# A minibinder against a Eudoraea periplasmic binding fold protein

The binder covers a strand and its adjoining loop, a surface of mixed acidic and hydrophobic side chains, on a Type 1 periplasmic binding fold superfamily protein from Eudoraea. All structures and outcomes here come from computation, and nothing has been measured.

Target sequence: MKKAPFYLLFIALTILSSCGKDDNIEPTGVNEIIVDELAYNLTAVNGSGITGIATLTRDSNDNTTILIQLENTNTEEHPAYVRFNSAAEGGPIAITLEPCTCAVSTTVVTQLDDGTPIDFDKLLNLDGHVSIQDSPSNPAVVSAVDIGINAN

Starting binder, 71 residues: QPIRILRYIFPDGTPVAIEIPPDKRPISVTPVYSDPERGIYRFIVRFANGDIELYENRDGKATLIEVLKPQ

Here is the predicted structure of the unmutated complex.
């Protein structure tokens, strides 16, 4: 009752499993691109008529991006934020986003403005909303949408 | 309510996408069949809640064809 016969069978099974595993395992980052995204409809605020889509994306490298695409606006600069609380409640800034220029903004998100690390899953659990302002000189909200726990 | 989309690119560069419930987190995609000549691709999606689902992409449209481990 030596371990040798069991180890020989285990080695043989491991070789077969390695061939099967190696044959079934594709190179990471070359042929396996998994993207998970949530699209939120921005609603016009204060009669602005400005609507759009805020898209939260986790790419295959686990990077988090917030894309904002506005409708019914021009090339004006619109400051953009994630704020705490629902849009109805309002709240302090959680994340300063790239301002929307030419109706588009893309922000790579790694942390809150206070330095707290955040990732895609934490964004989906955040008590927050996306808030778009009229211009750098006018902080009136023109478009908003609840995200995270407030979107449910 | 948000719309949640899972996207995946097969080894040959063919993109597939499925709409999933907003609260259902996908964790992995495993390609299990590809026939580029007929445009048929199959893949398994695993979810954080333990669900395992088999999808088929045919003519640019992905549909659920089998639930392998329901929750």
């Amino acid at each position: 009752m030596k371990k040798a016969p069991f180890y020989l069978l285990f080695i043989a099974l491991t070789i077969l499993s390695s061939c099967g595993k190696d044959d079934n395992i594709e190179p990471t980052g070359v042929n396996e691109i998994i993207v998970d995204e949530l699209a939120y409809n921005l609603t016009a605020v204060n009669g602005s008529g400005i609507t759009g889509i805020a898209t939260l994306t986790r790419d295959s490298n686990d990077n988090t991006t917030i894309l904002i695409q506005l409708e019914n606006t021009n090339t004006e600069e619109h400051p953009a934020y994630v704020r705490f609380n629902s849009a109805a409640e309002g709240g302090p800034i959680a994340i300063t986003l790239e301002p929307c220029t030419c109706a588009v903004s893309t922000t790579v998100v790694t942390q809150l403005d206070d330095g707290t690390p955040i990732d895609f899953d934490k964004l989906l659990n955040l008590d927050g909303h996306v808030s778009i302002q009229d211009s750098p000189s006018n902080p009136a909200v023109v478009s908003a949408v609840d995200i995270g726990i407030n979107a449910n | 309510q948000p719309i949640r989309i899972l996207r995946y690119i097969f080894p040959d560069g063919t993109p597939v996408a499925i709409e999933i419930p907003p609260d259902k987190r996908p964790i992995s995609v495993t390609p299990v069949y590809s026939d580029p000549e007929r445009g048929i691709y199959r893949f398994i999606v695993r979810f954080a809640n333990g669900d395992i689902e088999l999808y088929e992409n045919r003519d640019g449209k992905a549909t659920l064809i089998e639930v392998l481990k329901p929750q």

The binder's first strand pairs with the target through backbone hydrogen bonds. Each variant is made from, and compared with, the incumbent, the best design so far.

## The first strand and its surroundings

What does P21->G/I65->L do, given that neither binder residue, one in a loop and one in the sixth strand, steadily touches the target?

Result: The variant underperforms badly in silico and cannot be reliably placed on the target. The contacts do not explain this.

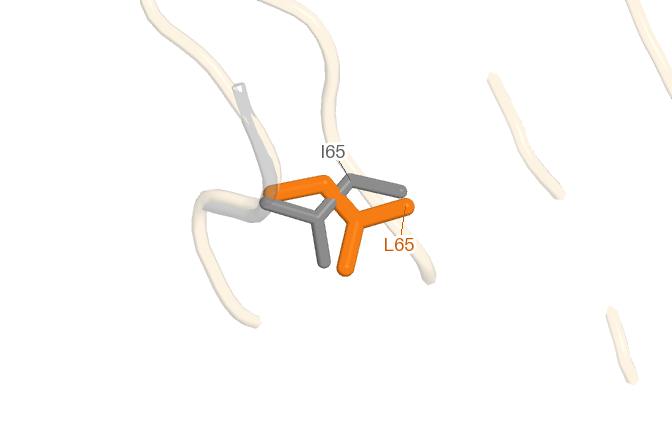
I65->L is overlaid on the earlier pose, old side chain gray and new orange, with no target residue (blue in other close-ups) near enough to draw. In every panel, a dashed line is a polar contact in that particular model; the text follows the consensus of the predictions, so the two can differ.

Binder R4, in the first strand, forms a salt bridge with target D36 and rests against L38, while binder loop residue P26 also touches D36. How does R4->Y/P26->Y fare?

Result: It is expected to reduce affinity greatly, and no dependable binding mode emerges. Tyrosine cannot replace arginine's charge, though either substitution could be responsible.

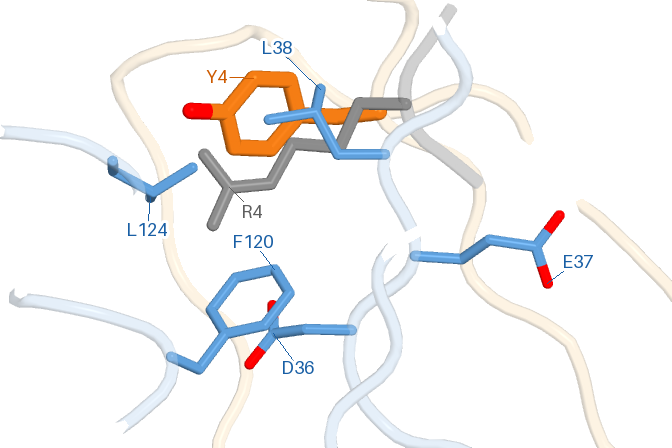
R4->Y is shown with target D36, E37, L38, F120 and L124.

What if binder R4, the partner of target D36 and L38, changes alone, as R4->P?

Result: The variant falls far behind in silico, its placement uncertain. Proline lacks both the positive charge and a backbone NH, so it probably costs the salt bridge and distorts the strand.

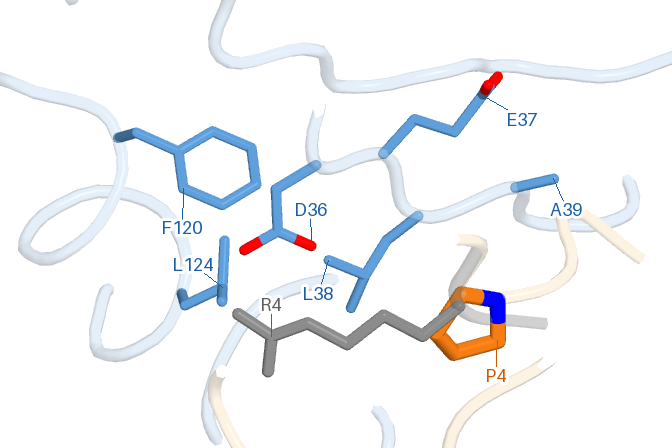
R4->P is overlaid on the earlier pose near target D36, E37, L38 and A39.

Binder I3 shares a backbone hydrogen bond with target A39, and binder V29, in the third strand, leans on target I34. What follows from I3->E/V29->F?

Result: A large loss of affinity is expected, and the complex is poorly defined. Glutamate may be repelled by this acidic surface, or phenylalanine may crowd I34.

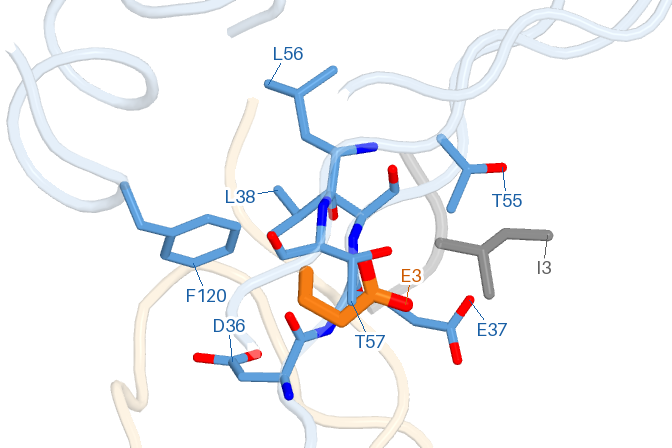
I3->E is overlaid on the earlier pose, with target residues including D36, E37 and L38.

Binder I5 meets target E37 through both a backbone hydrogen bond and side-chain packing. Does I5->R change anything?

Result: Predicted affinity is about the same, so the starting design remains the incumbent. R5 keeps both contacts without forming a salt bridge, and binder R7 stops packing against E37.

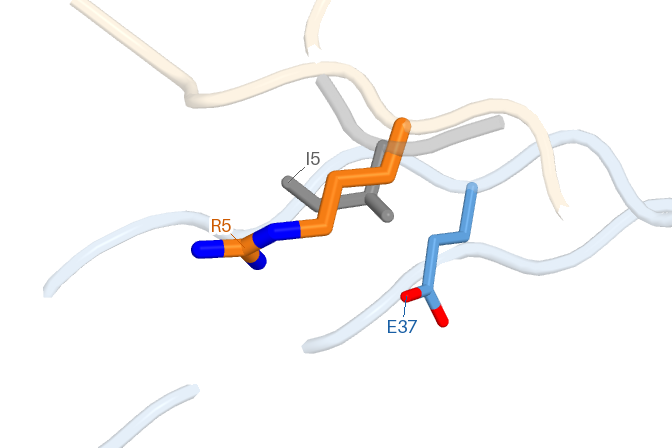
I5->R is shown beside target E37.

Binder P2, in the loop before the first strand, nestles against target L38 and Y40. How does P2->L compare?

Result: It underperforms severely in silico, with no trustworthy pose. Leucine is also nonpolar, so proline's compact, rigid ring may be what suits this patch.

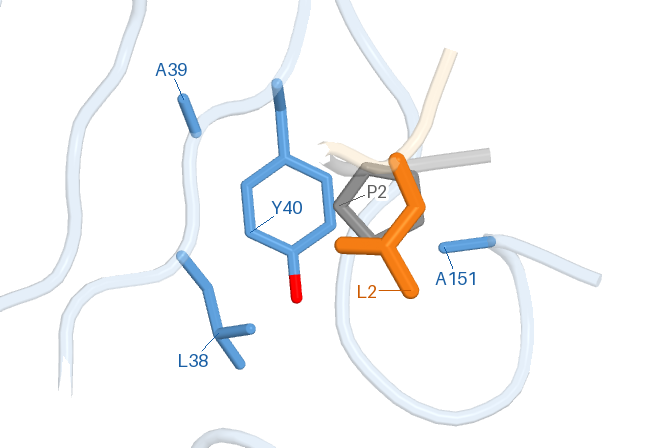
P2->L is shown with target L38, A39, Y40 and A151.

## Along the paired strands

Binder I3 and I5 pair with the backbones of target A39 and E37, and I5 also lies against E37. What comes of I3->W/I5->R?

Result: The pair is expected to reduce affinity sharply. In a shifted pose, both backbone bonds persist, W3 touches A39, R5 forms a salt bridge with E37, and binder R7 gains packing against target V35. Since I5->R alone is neutral, the bulky tryptophan is the likelier cause, despite the added contacts.

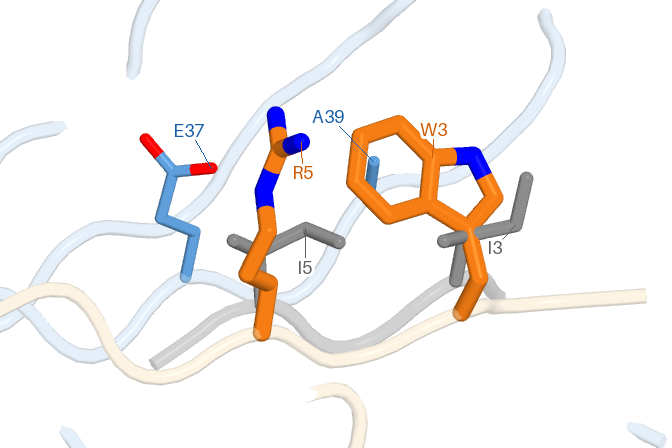
I3->W/I5->R is shown with target E37 and A39.

Farther along the strand, binder I9 makes a backbone hydrogen bond with target I33. What is the effect of I9->L?

Result: This variant outperforms the starting design in silico and becomes the incumbent. The pose shifts, and L9 only grazes I33, without the hydrogen bond. The contacts offer no clear reason for the gain.

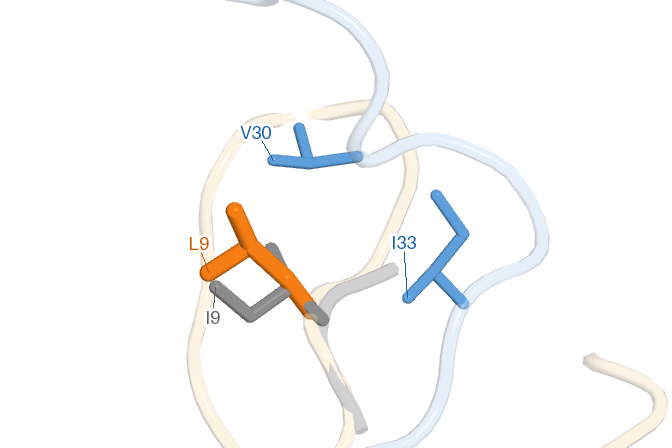
I9->L is shown with target V30 and I33.

Binder L6 sits against target I34. How does L6->F fare?

Result: Expected affinity drops steeply, and the binder has no reliable placement. The aromatic ring may be too large for the space beside I34.

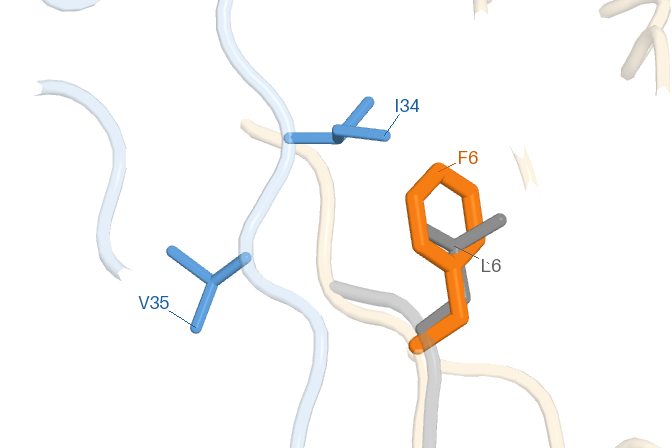
L6->F is overlaid on the earlier pose beside target I34 and V35.

Binder I3 still pairs with target A39, and binder I5 with target E37. What does I3->T/I5->R do?

Result: It is expected to enhance affinity, and both substitutions join L9 in the incumbent. The backbone bonds survive a shift in pose, R5 forms a salt bridge with E37, and binder R7 settles against target V35. Those gains also appear with tryptophan at position 3, so small, strand-friendly threonine may allow them at less cost, though neither substitution is tested alone in this background.

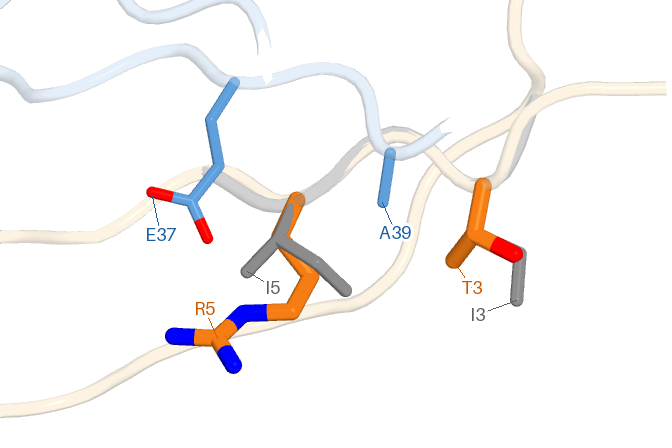
I3->T/I5->R is shown with target E37 and A39.

Binder R5 now holds target E37 by backbone bond and salt bridge, while binder L9 has no steady contact. What about R5->N/L9->H?

Result: In silico, it underperforms by a wide margin. The pose moves, N5 keeps the backbone bond and touches E37 without a salt bridge, and H9 merely brushes target I33. Losing the charge may contribute, but the two effects cannot be separated.

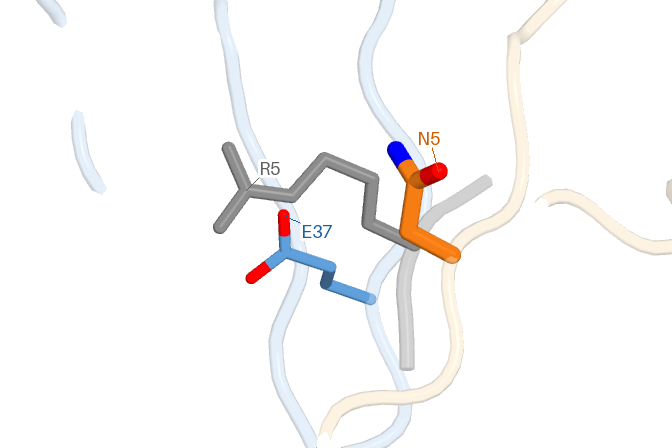
R5->N is shown beside target E37.

How does the isomer swap L6->I compare, where binder L6 contacts target I34?

Result: It is expected to reduce affinity. The binder shifts, and I6 lies against target D36 instead of I34. Trading a hydrophobic partner for a charged one is a plausible cause.

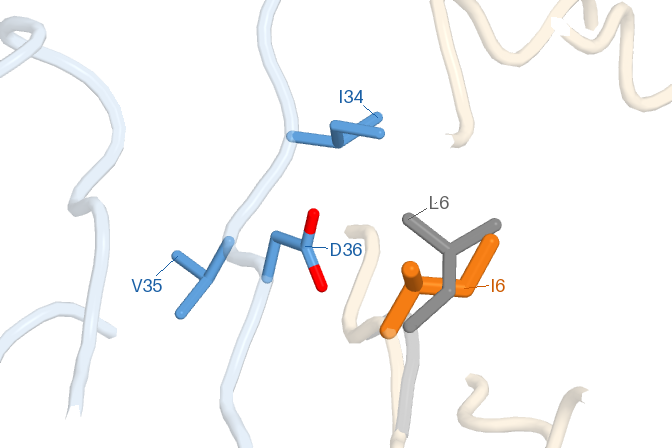
L6->I is shown with target I34, V35 and D36, the old binder overlaid on the new pose.

## The target's loop

In the binder's third strand, V29 touches I34 of the target's loop. What happens with V29->A?

Result: The variant outperforms the incumbent in silico and replaces it. In the shifted pose, A29 makes a backbone hydrogen bond with target E32, and binder T30 also hydrogen-bonds to E32. Binder R5 trades its salt bridge with target E37 for packing. The smaller side chain probably lets the third strand approach the loop.

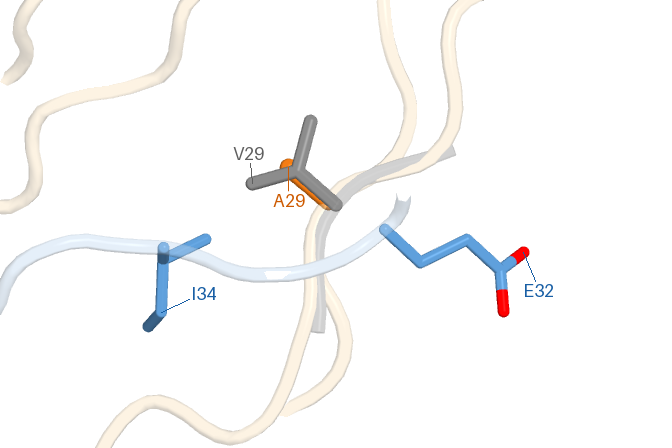
V29->A is shown with target E32 and I34, the old binder overlaid on the new pose.

Binder Y8 now hydrogen-bonds to the backbone of target N31 and rests on N31 and E32. What does Y8->F do?

Result: It underperforms in silico. F8 contacts target E32 and I34 as the pose shifts. Binder T30 moves its hydrogen bond from target E32 to N31, binder P31 moves from target V30 to E32, binder S28 meets N31, and binder R5 loses its packing with target E37. The missing hydroxyl probably helps anchor the incumbent's arrangement.

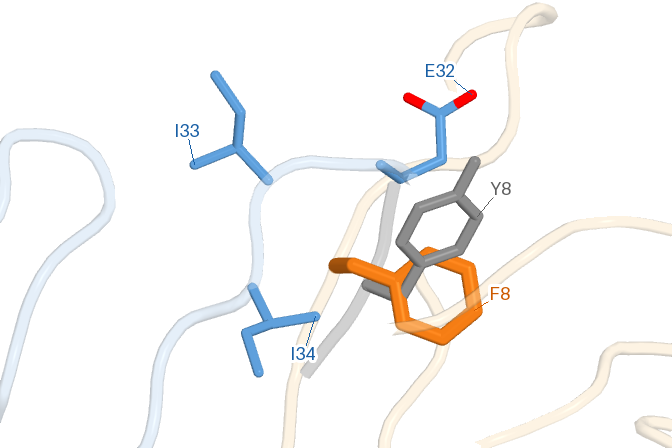
Y8->F is shown with target E32, I33 and I34, the old binder overlaid on the new pose.

## The target's strand

Binder P2 still lies against target L38 and Y40. How does P2->R fare?

Result: It is expected to reduce affinity substantially. R2 touches target Y40 and A151 and hydrogen-bonds to the backbone of N152, but the pose shifts, losing its L38 contact and the bond between binder T30 and target E32. As with leucine, a longer, flexible side chain seems a poor stand-in for proline.

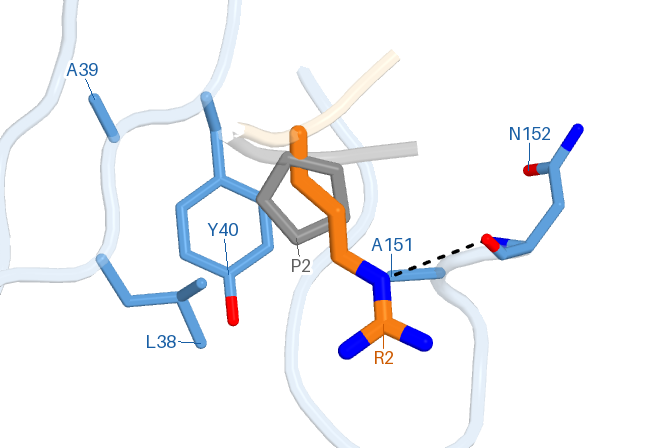
P2->R is shown with target L38, A39, Y40, A151 and N152.

Binder R5 pairs with and leans on target E37, and binder P26 touches target I34 and D36. What follows from R5->M/P26->H?

Result: The variant underperforms heavily in silico, with no convincing binding mode. Removing a positive charge near E37 or losing proline's fit in the loop could each be the cause.

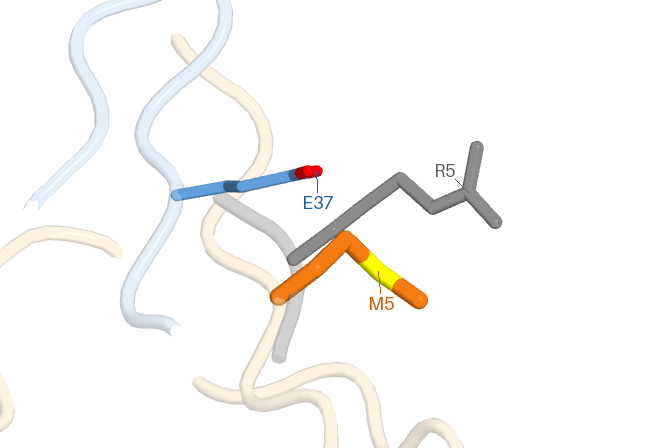
R5->M is shown beside target E37.

## The whole interface

The best design carries I3->T/I5->R/I9->L/V29->A. It far outperforms the starting design in silico, and its interface is predicted with confidence.

Final binder: QPTRRLRYLFPDGTPVAIEIPPDKRPISATPVYSDPERGIYRFIVRFANGDIELYENRDGKATLIEVLKPQ

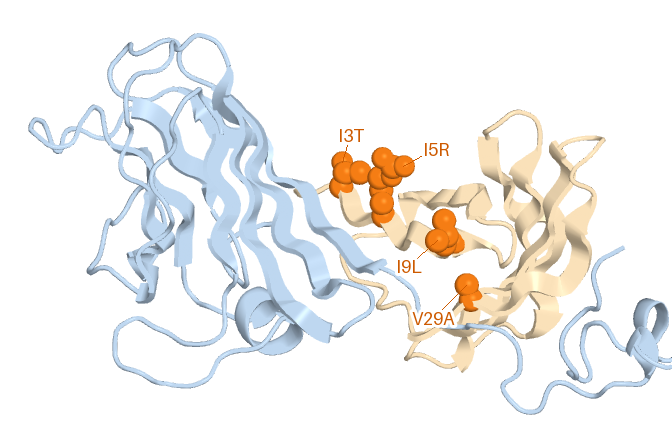
The final complex shows the target in pale blue and the binder in pale orange, with side chains that differ from the start as orange spheres.

The predictions favor a binder strand that pairs with the backbones of target V35, E37 and A39 and meets the nearby acids with arginines. Binder R4 forms a salt bridge with target D36, binder R7 forms one with target E37, and binder R5, favored together with a small T3, lies against E37.

They also favor closely fitted nonpolar side chains: binder P2 on target L38 and Y40, and binder L6 on target I34. Binder P26 covers I34 and D36, though it is never changed alone. Near the target's loop, the preferred binder residues are Y8, with its bond to target N31, leucine at position 9, and a small A29, which joins T30 in bonding to target E32.

The predictions argue against proline at binder position 4, tryptophan at 3, phenylalanine or isoleucine at 6, leucine or arginine at 2, and removing the hydroxyl at 8.